Student: The target is Replication factor A protein 3 from Zoopagomycota: MEKPTPRVNSGMLPQYTNTSVRLVGKVLQVQGTKAILEASDHGKVNIDLMPENNFGTQYVEVIGLVQDGRSIQEYSSCNLGDNFDLGNYNKLVELSQKYQGLFQ
The starting nanobody, numbered sequentially, is: QVQLVETGGGLVQAGGSLRLSCAASGNISNALLVGWYRQAPGKQRELVAAIYINGRLKYADSVQGRFTISRDNAKNAVYLQMNSLTPEDTAVYFCNANRLNRANLYYYYEYWGQGTQVTVSS

Backbone model:
């Protein structure tokens, strides 16, 4: 069955354990295959990166699988540049959850 | 497109062992997650064991040390070795795989088998 990959912030991760999600965040730290992002609600999210990860700007979108409600196993990423409005994006996240039929 | 078919269920005495097999009709070697869930009568379906794409394993606390999940990518198969079975392990066991939609990353595929009954008698 095909299922949507929803936009989420850090507070929503526990409800999406073992499902695929999209998360935008500010890259705070990268060490090897591990990263820490500040999500749009300012919570910190651990990211397990694929070896061929492509983090190249301060803000990124990560698509991946939520593990144990606290981290994401990354499978794809997109660089969003160095000037991104997380606060405004968080409003989009909250709207997309509230009105899921409109944002599919 | 991918069908999952479970085999290896049946009736076994407490303390015994069973090995469940899940055959996939397509390639699941790059699945984000492959795993086993179970559902006992009157209970919600629960995760038993999973293999994530990065190789990490996860087990439910109730089966830790007794069950072992494994996979054979050449055969597109996932296995669950169940040892030291108790009547509380009685359930329908379901194979699950989640895959990326490479053509549209805003969606992913979730596959379930039809389940195999495991019954552990006292």
């Amino acid at each position: 069955m095909e299922k949507p990959t929803p936009r989420v912030n850090s507070g929503m991760l526990p409800q999406y354990t073992n499902t695929s999600v999209r998360l935008v965040g500010k890259v705070l730290q990268v060490q090897g295959t591990k990263a820490i992002l500040e999500a749009s609600d300012h919570g910190k999210v651990n990211i397990d990166l694929m070896p061929e990860n492509n983090f190249g700007t301060q803000y990124v979108e990560v698509i991946g699988l939520v593990q144990d409600g606290r981290s994401i196993q990354e499978y794809s990423s997109c660089n969003l540049g160095d000037n991104f409005d997380l606060g405004n994006y968080n409003k989009l996240v909250e709207l997309s959850q509230k009105y899921q039929g409109l944002f599919q | 497109q991918v069908q999952l078919v479970e085999t290896g269920g049946g009736l076994v005495q407490a303390g015994g062992s069973l090995r469940l097999s899940c055959a996939a009709s397509g390639n699941i070697s790059n699945a984000l997650l492959v795993g086993w869930y179970r559902q006992a009568p009157g209970k919600q379906r629960e995760l038993v064991a999973a293999i994530y794409i990065n190789g990490r394993l996860k087990y439910a606390d109730s089966v830790q040390g007794r069950f072992t999940i494994s996979r054979d990518n050449a055969k597109n198969a996932v296995y669950l070795q169940m040892n030291s079975l108790t009547p509380e392990d009685t359930a329908v066991y379901f194979c699950n795989a989640n895959r990326l939609n490479r053509a549209n990353l805003y969606y992913y595929y979730e596959y379930w088998g039809q389940g195999t009954q495991v019954t552990v008698s006292s």

Tutor: All structures and binding outcomes here are computed predictions, with no assay behind them.

Student: Could I to L at position 53 and E to V at 110 weaken the interaction? The binder's I53, in CDR2, touches the target's Q73 and Y75; E110, in CDR3, forms a salt bridge with target K3.

Tutor: Unlikely; the prediction is stronger binding, so both swaps enter the running best. L53 reaches target M50, and its backbone hydrogen-bonds to Q73. V110 keeps a backbone bond to target M1 and still touches K3, so the salt bridge seems dispensable.

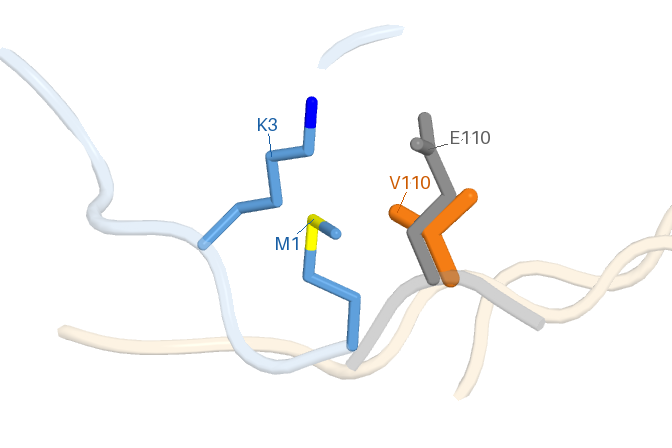
E to V at 110 near target M1 and K3, with the old side chain gray, the new orange and the target blue. The close-ups each come from a single predicted structure, whose polar contacts are dashed; the discussion ignores those that don't recur across predictions.

Student: How would binding shift with Y to Q at 106 and V to W at 110? In CDR3, Y106 lies against target R22 and I63, and V110 against K3.

Tutor: It would likely weaken greatly, and no reliable pose emerges. Tryptophan may crowd the target's N-terminus, but either swap could be responsible.

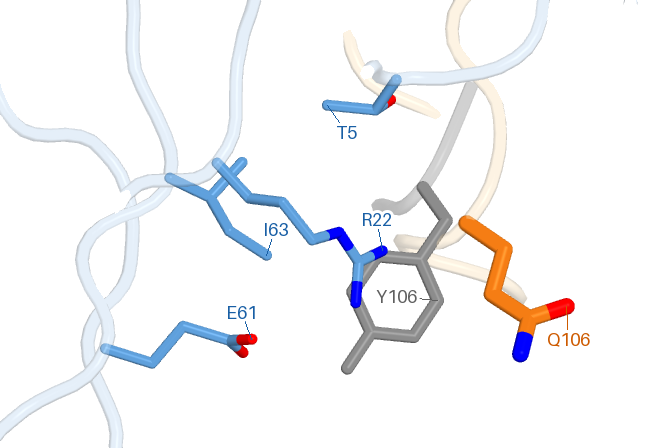
Y to Q at 106, with target T5, R22, E61 and I63.

Student: Do Y to D at 52 and Y to P at 108 weaken or strengthen the association? Y52, in CDR2, hydrogen-bonds to target N18 and touches L65 and Q67. Y108, in CDR3, pairs backbones with target K3 and covers P4, T5, T19 and S20.

Tutor: They are predicted to weaken it sharply, leaving the pose uncertain. Both rings disappear, and proline lacks the amide hydrogen that backbone pairing may need.

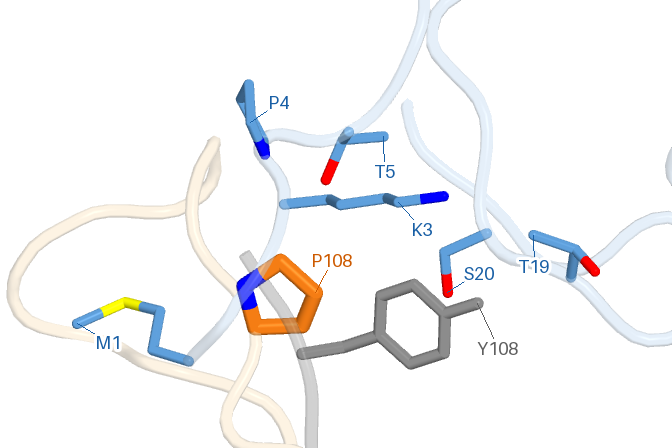
Y to P at 108, with target M1, K3, P4, T5, T19 and S20.

Student: Do L to F at 100 and V to D at 110 enhance binding? L100, in CDR3, touches target Y75; V110 touches K3.

Tutor: No, predicted binding is about the same, and neither is kept. F100 also reaches target S20, I63 and G64, and D110 restores the salt bridge. Weakened contact with target N18 may offset those gains.

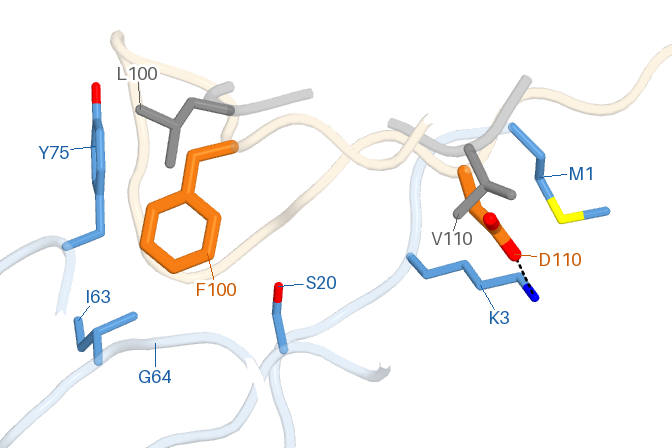
L to F at 100 and V to D at 110, with target M1, K3, S20, I63, G64 and Y75.

Student: Could Y to G at 52 and Y to W at 108 weaken the interaction? These tyrosines meet target N18 and the K3 stretch, respectively.

Tutor: Yes, it likely weakens severely, with no dependable pose. Glycine probably leaves a gap over target L65, though the bulkier tryptophan may contribute.

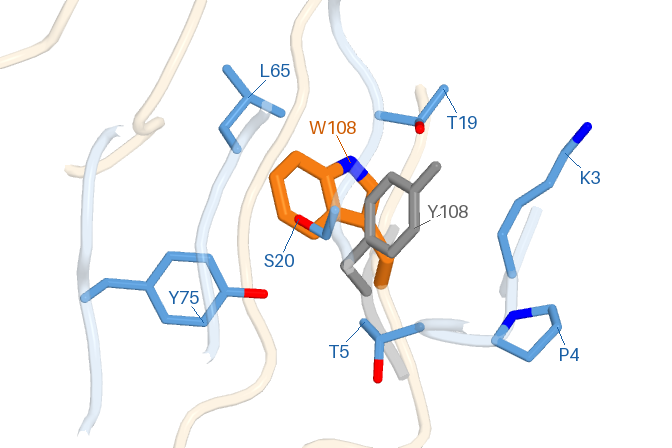
Y to W at 108, overlaid on the earlier pose, with target K3, P4, T5, T19, S20, L65 and Y75.

Student: How would binding shift with just N to L at 54? This CDR2 residue touches target Q73 and bonds to it through its backbone.

Tutor: It would probably strengthen, and the running best takes it. L54 still touches Q73 and adds target M50, whose greasy side chain presumably suits leucine better than polar asparagine.

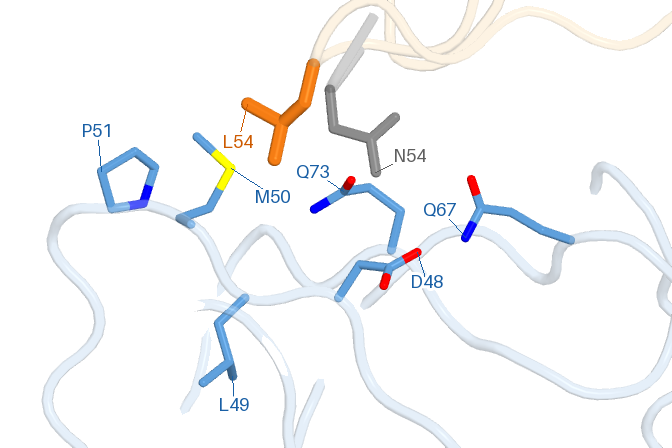
N to L at 54, with target D48, L49, M50, P51, Q67 and Q73.

Student: Does a mutant with L to W at 32 and Y to K at 109 bind more weakly or strongly? L32, in CDR1, meets target L65 and Y75; Y109, in CDR3, meets target E2.

Tutor: Far more weakly, by prediction, and its placement is unclear. Lysine might complement E2, but tryptophan may be too large beside Y75.

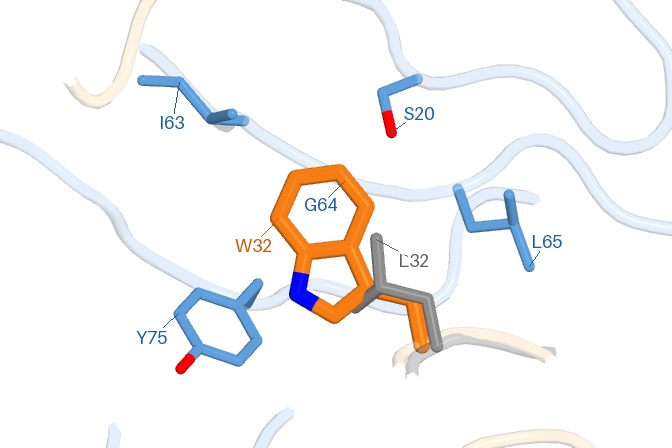
L to W at 32, with target S20, I63, G64, L65 and Y75.

Student: Do R to L at 99 and Y to D at 106 enhance binding? R99, in CDR3, has no lasting target contact. Y106 rests against target R22, its backbone bonded to T5.

Tutor: Yes, predicted binding improves, and both carry forward. D106 keeps the T5 bonds and forms a salt bridge with R22, which binder L105's backbone now also engages. Charge pairing is a plausible reason, though L99, still without steady contact, could help indirectly.

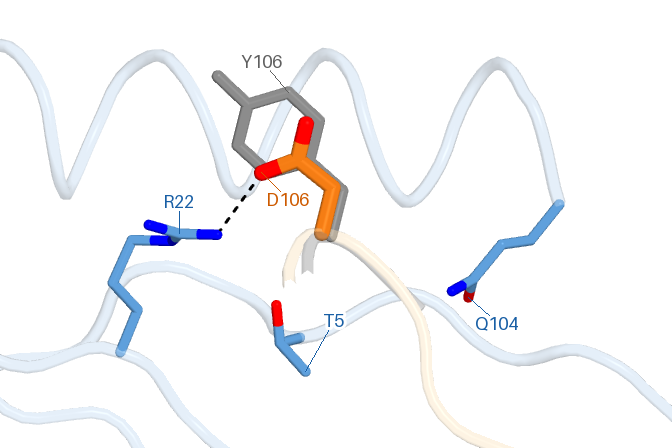
Y to D at 106, with target T5, R22 and Q104.

Student: Could L to V at 54 and Y to P at 109 weaken the interaction? L54 touches target M50 and Q73; Y109 touches E2.

Tutor: Yes, it likely does. V54 retains only M50, and P109 merely grazes target M1 and E2. Both side chains may be too short.

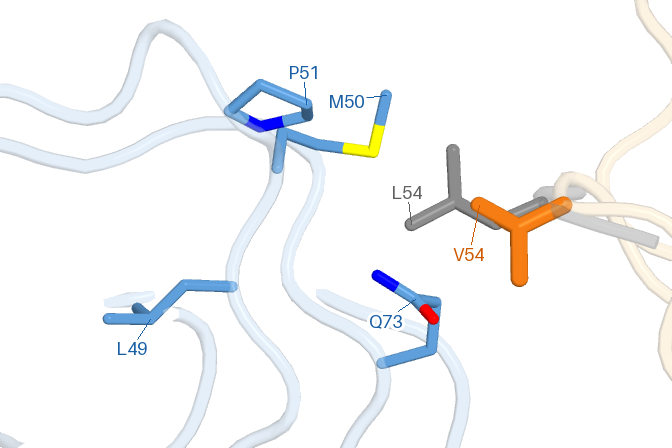
L to V at 54, with target L49, M50, P51 and Q73.

Student: How would binding shift with L to K at 100 and Y to V at 108? L100 touches target Y75, while Y108 spans K3 through T5, plus T19 and S20.

Tutor: It would likely weaken. K100 finds no stable partner, and V108 loses the K3 pairing, meeting T5, S20 and Y75 instead. The binder shifts and gives up hydrogen bonds to target N18, suggesting that the replaced residues help position it.

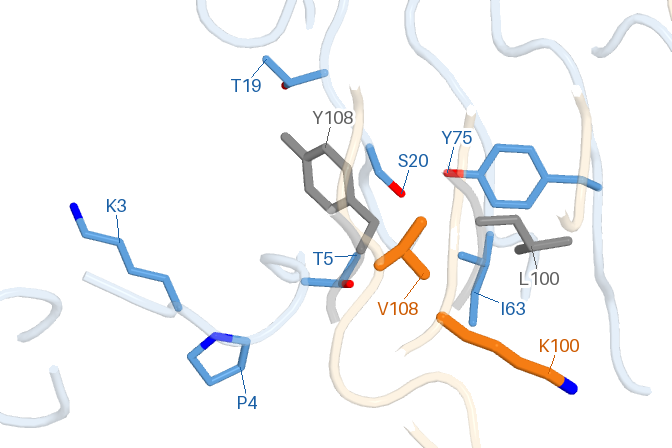
Y to V at 108 and L to K at 100, with target K3, P4, T5, T19, S20, I63 and Y75.

Student: Do L to V at 100 and Y to Q at 107 weaken or strengthen the association? L100 meets target Y75; Y107, in CDR3, meets target E2, K3 and P4.

Tutor: They strengthen it in the model and join the running best. V100 keeps Y75, while Q107 touches only E2. The backbones of binder L53 and L54 gain bonds to target Q73, so the binder may sit better, but the local contacts don't explain the gain.

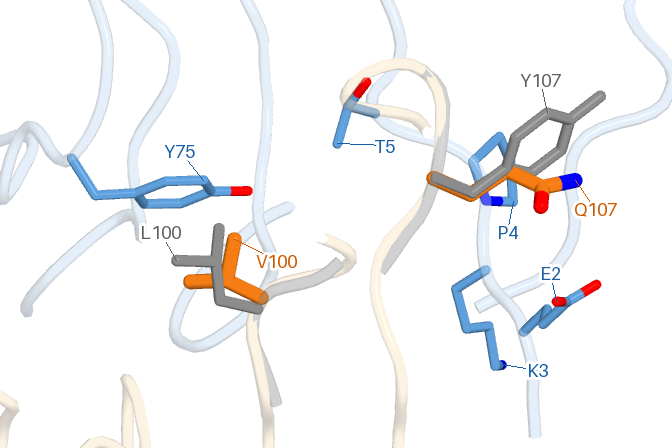
Y to Q at 107 and L to V at 100, with target E2, K3, P4, T5 and Y75.

Student: Do L to M at 53 and Y to W at 108 enhance binding? L53 contacts target M50 and Q73; Y108 hydrogen-bonds to target S20's backbone and touches P4.

Tutor: No, they reduce predicted binding. M53 keeps both partners. W108 preserves the K3 pairing but trades the S20 bond for one to P4's backbone, perhaps a poorer fit. Since tryptophan permits a pose here, the earlier glycine at 52 looks more suspect.

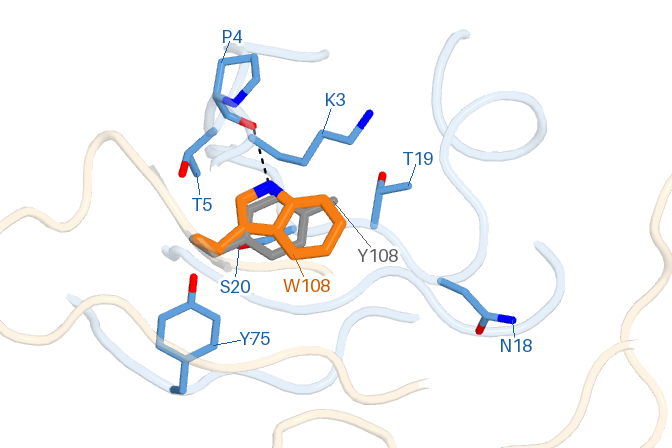
Y to W at 108, with target K3, P4, T5, N18, T19, S20 and Y75.

Student: Could L to R at 32 and R to K at 56 weaken the interaction? L32 touches target Y75, with a backbone bond to Q73; R56, in CDR2, forms a salt bridge with target D68.

Tutor: Yes, it likely weakens drastically, and no pose is trustworthy. Lysine preserves the charge at 56, so I suspect arginine in leucine's hydrophobic site.

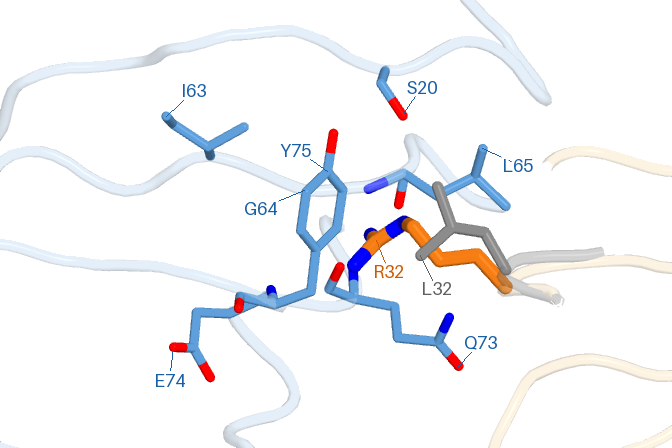
L to R at 32, overlaid on the earlier pose, with target S20, I63, G64, L65, Q73, E74 and Y75.

Student: How would binding shift with V to I at 100, which touches target Y75?

Tutor: It would probably not shift much, so valine stays. Isoleucine meets the same ring, and its extra carbon apparently adds little.

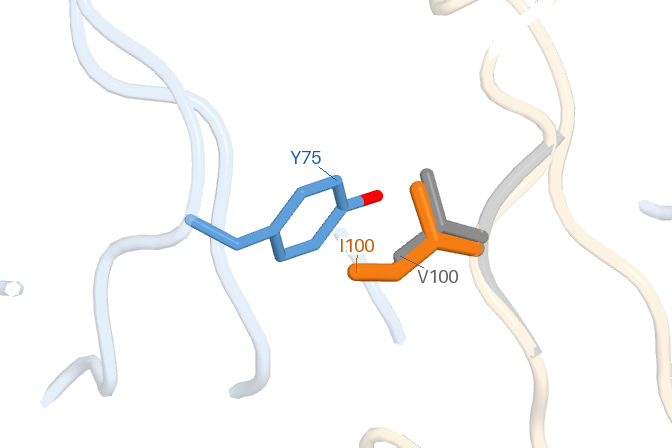
V to I at 100, beside target Y75.

Student: Do L to E at 32 and L to E at 53 weaken or strengthen the association? These leucines touch target Y75 and M50, respectively.

Tutor: They weaken it greatly in the prediction, and the binder docks differently. E32 hydrogen-bonds to target S76, while E53 has no steady partner. Burying charges against those nonpolar surfaces is probably costly.

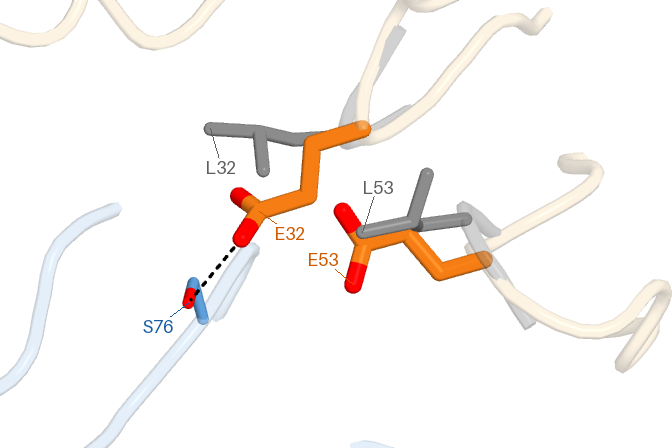
L to E at 32 and 53, with the designs superimposed and target S76 drawn.

Student: Do L to K at 32 and Y to F at 108 enhance binding? L32 meets target Y75, and Y108 bonds to S20's backbone.

Tutor: No, predicted binding falls steeply, without a convincing pose. Phenylalanine lacks tyrosine's hydroxyl, but another charge at 32 may matter more.

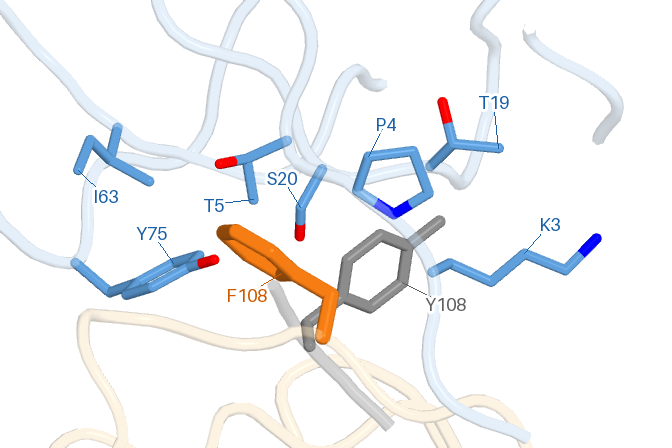
Y to F at 108, overlaid on the earlier pose, with target K3, P4, T5, T19, S20, I63 and Y75.

Student: Could L to I at 32 and D to G at 106 weaken the interaction? L32 contacts target Y75 and Q73; D106 pairs with R22.

Tutor: Yes, it likely does. I32 keeps Y75, but the backbones at 32, 53 and 54 release Q73. G106 holds T5 without the salt bridge. Either loss could account for it.

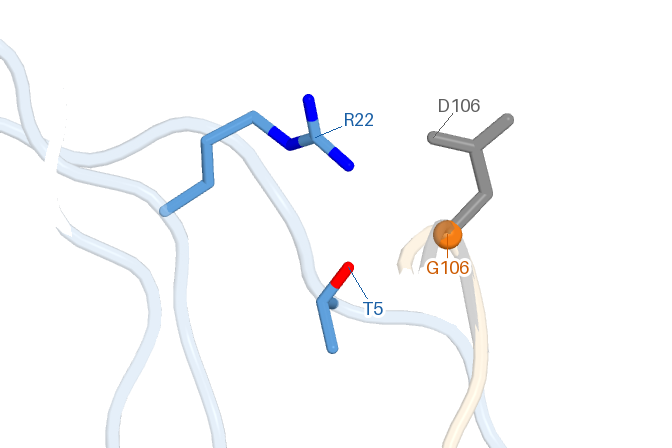
D to G at 106, with target T5 and R22.

Student: How would binding shift with L to V at 54 alone? L54 contacts target M50 and Q73.

Tutor: It would likely weaken. Valine only brushes them, and binder L53 loses its bond to Q73, suggesting that leucine's reach matters.

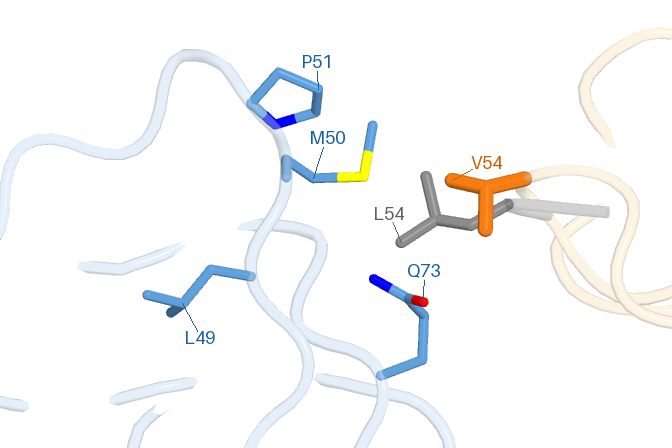
L to V at 54 alone, with target L49, M50, P51 and Q73.

Student: Which design is best overall?

Tutor: The running best, with L53, L54, L99, V100, D106, Q107 and V110, has a confidently modelled interface and is predicted to bind far better than the start: QVQLVETGGGLVQAGGSLRLSCAASGNISNALLVGWYRQAPGKQRELVAAIYLLGRLKYADSVQGRFTISRDNAKNAVYLQMNSLTPEDTAVYFCNANLVNRANLDQYYVYWGQGTQVTVSS

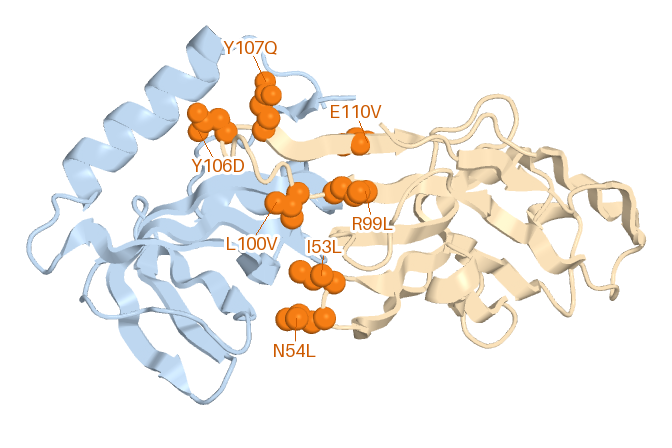
The final complex, with the target pale blue, the binder pale orange and changed side chains as orange spheres.

Student: What does this target want from a binder?

Tutor: The predictions favor a CDR3 whose backbone pairs with target M1, K3 and T5 through positions 110, 108 and 106, with tyrosine at 108 and aspartate at 106 facing R22. They favor leucines at 53 and 54 against target M50, and leucine at 32 with valine or isoleucine at 100 against Y75. The best design also keeps Y52 at target N18, and R56 and K58 opposite D68.

They argue against shortening 54 to valine. Less certainly, because those swaps came in pairs, they disfavor charge or bulk at 32, charge at 53 or 100, and replacing the tyrosines at 52, 108 or 109.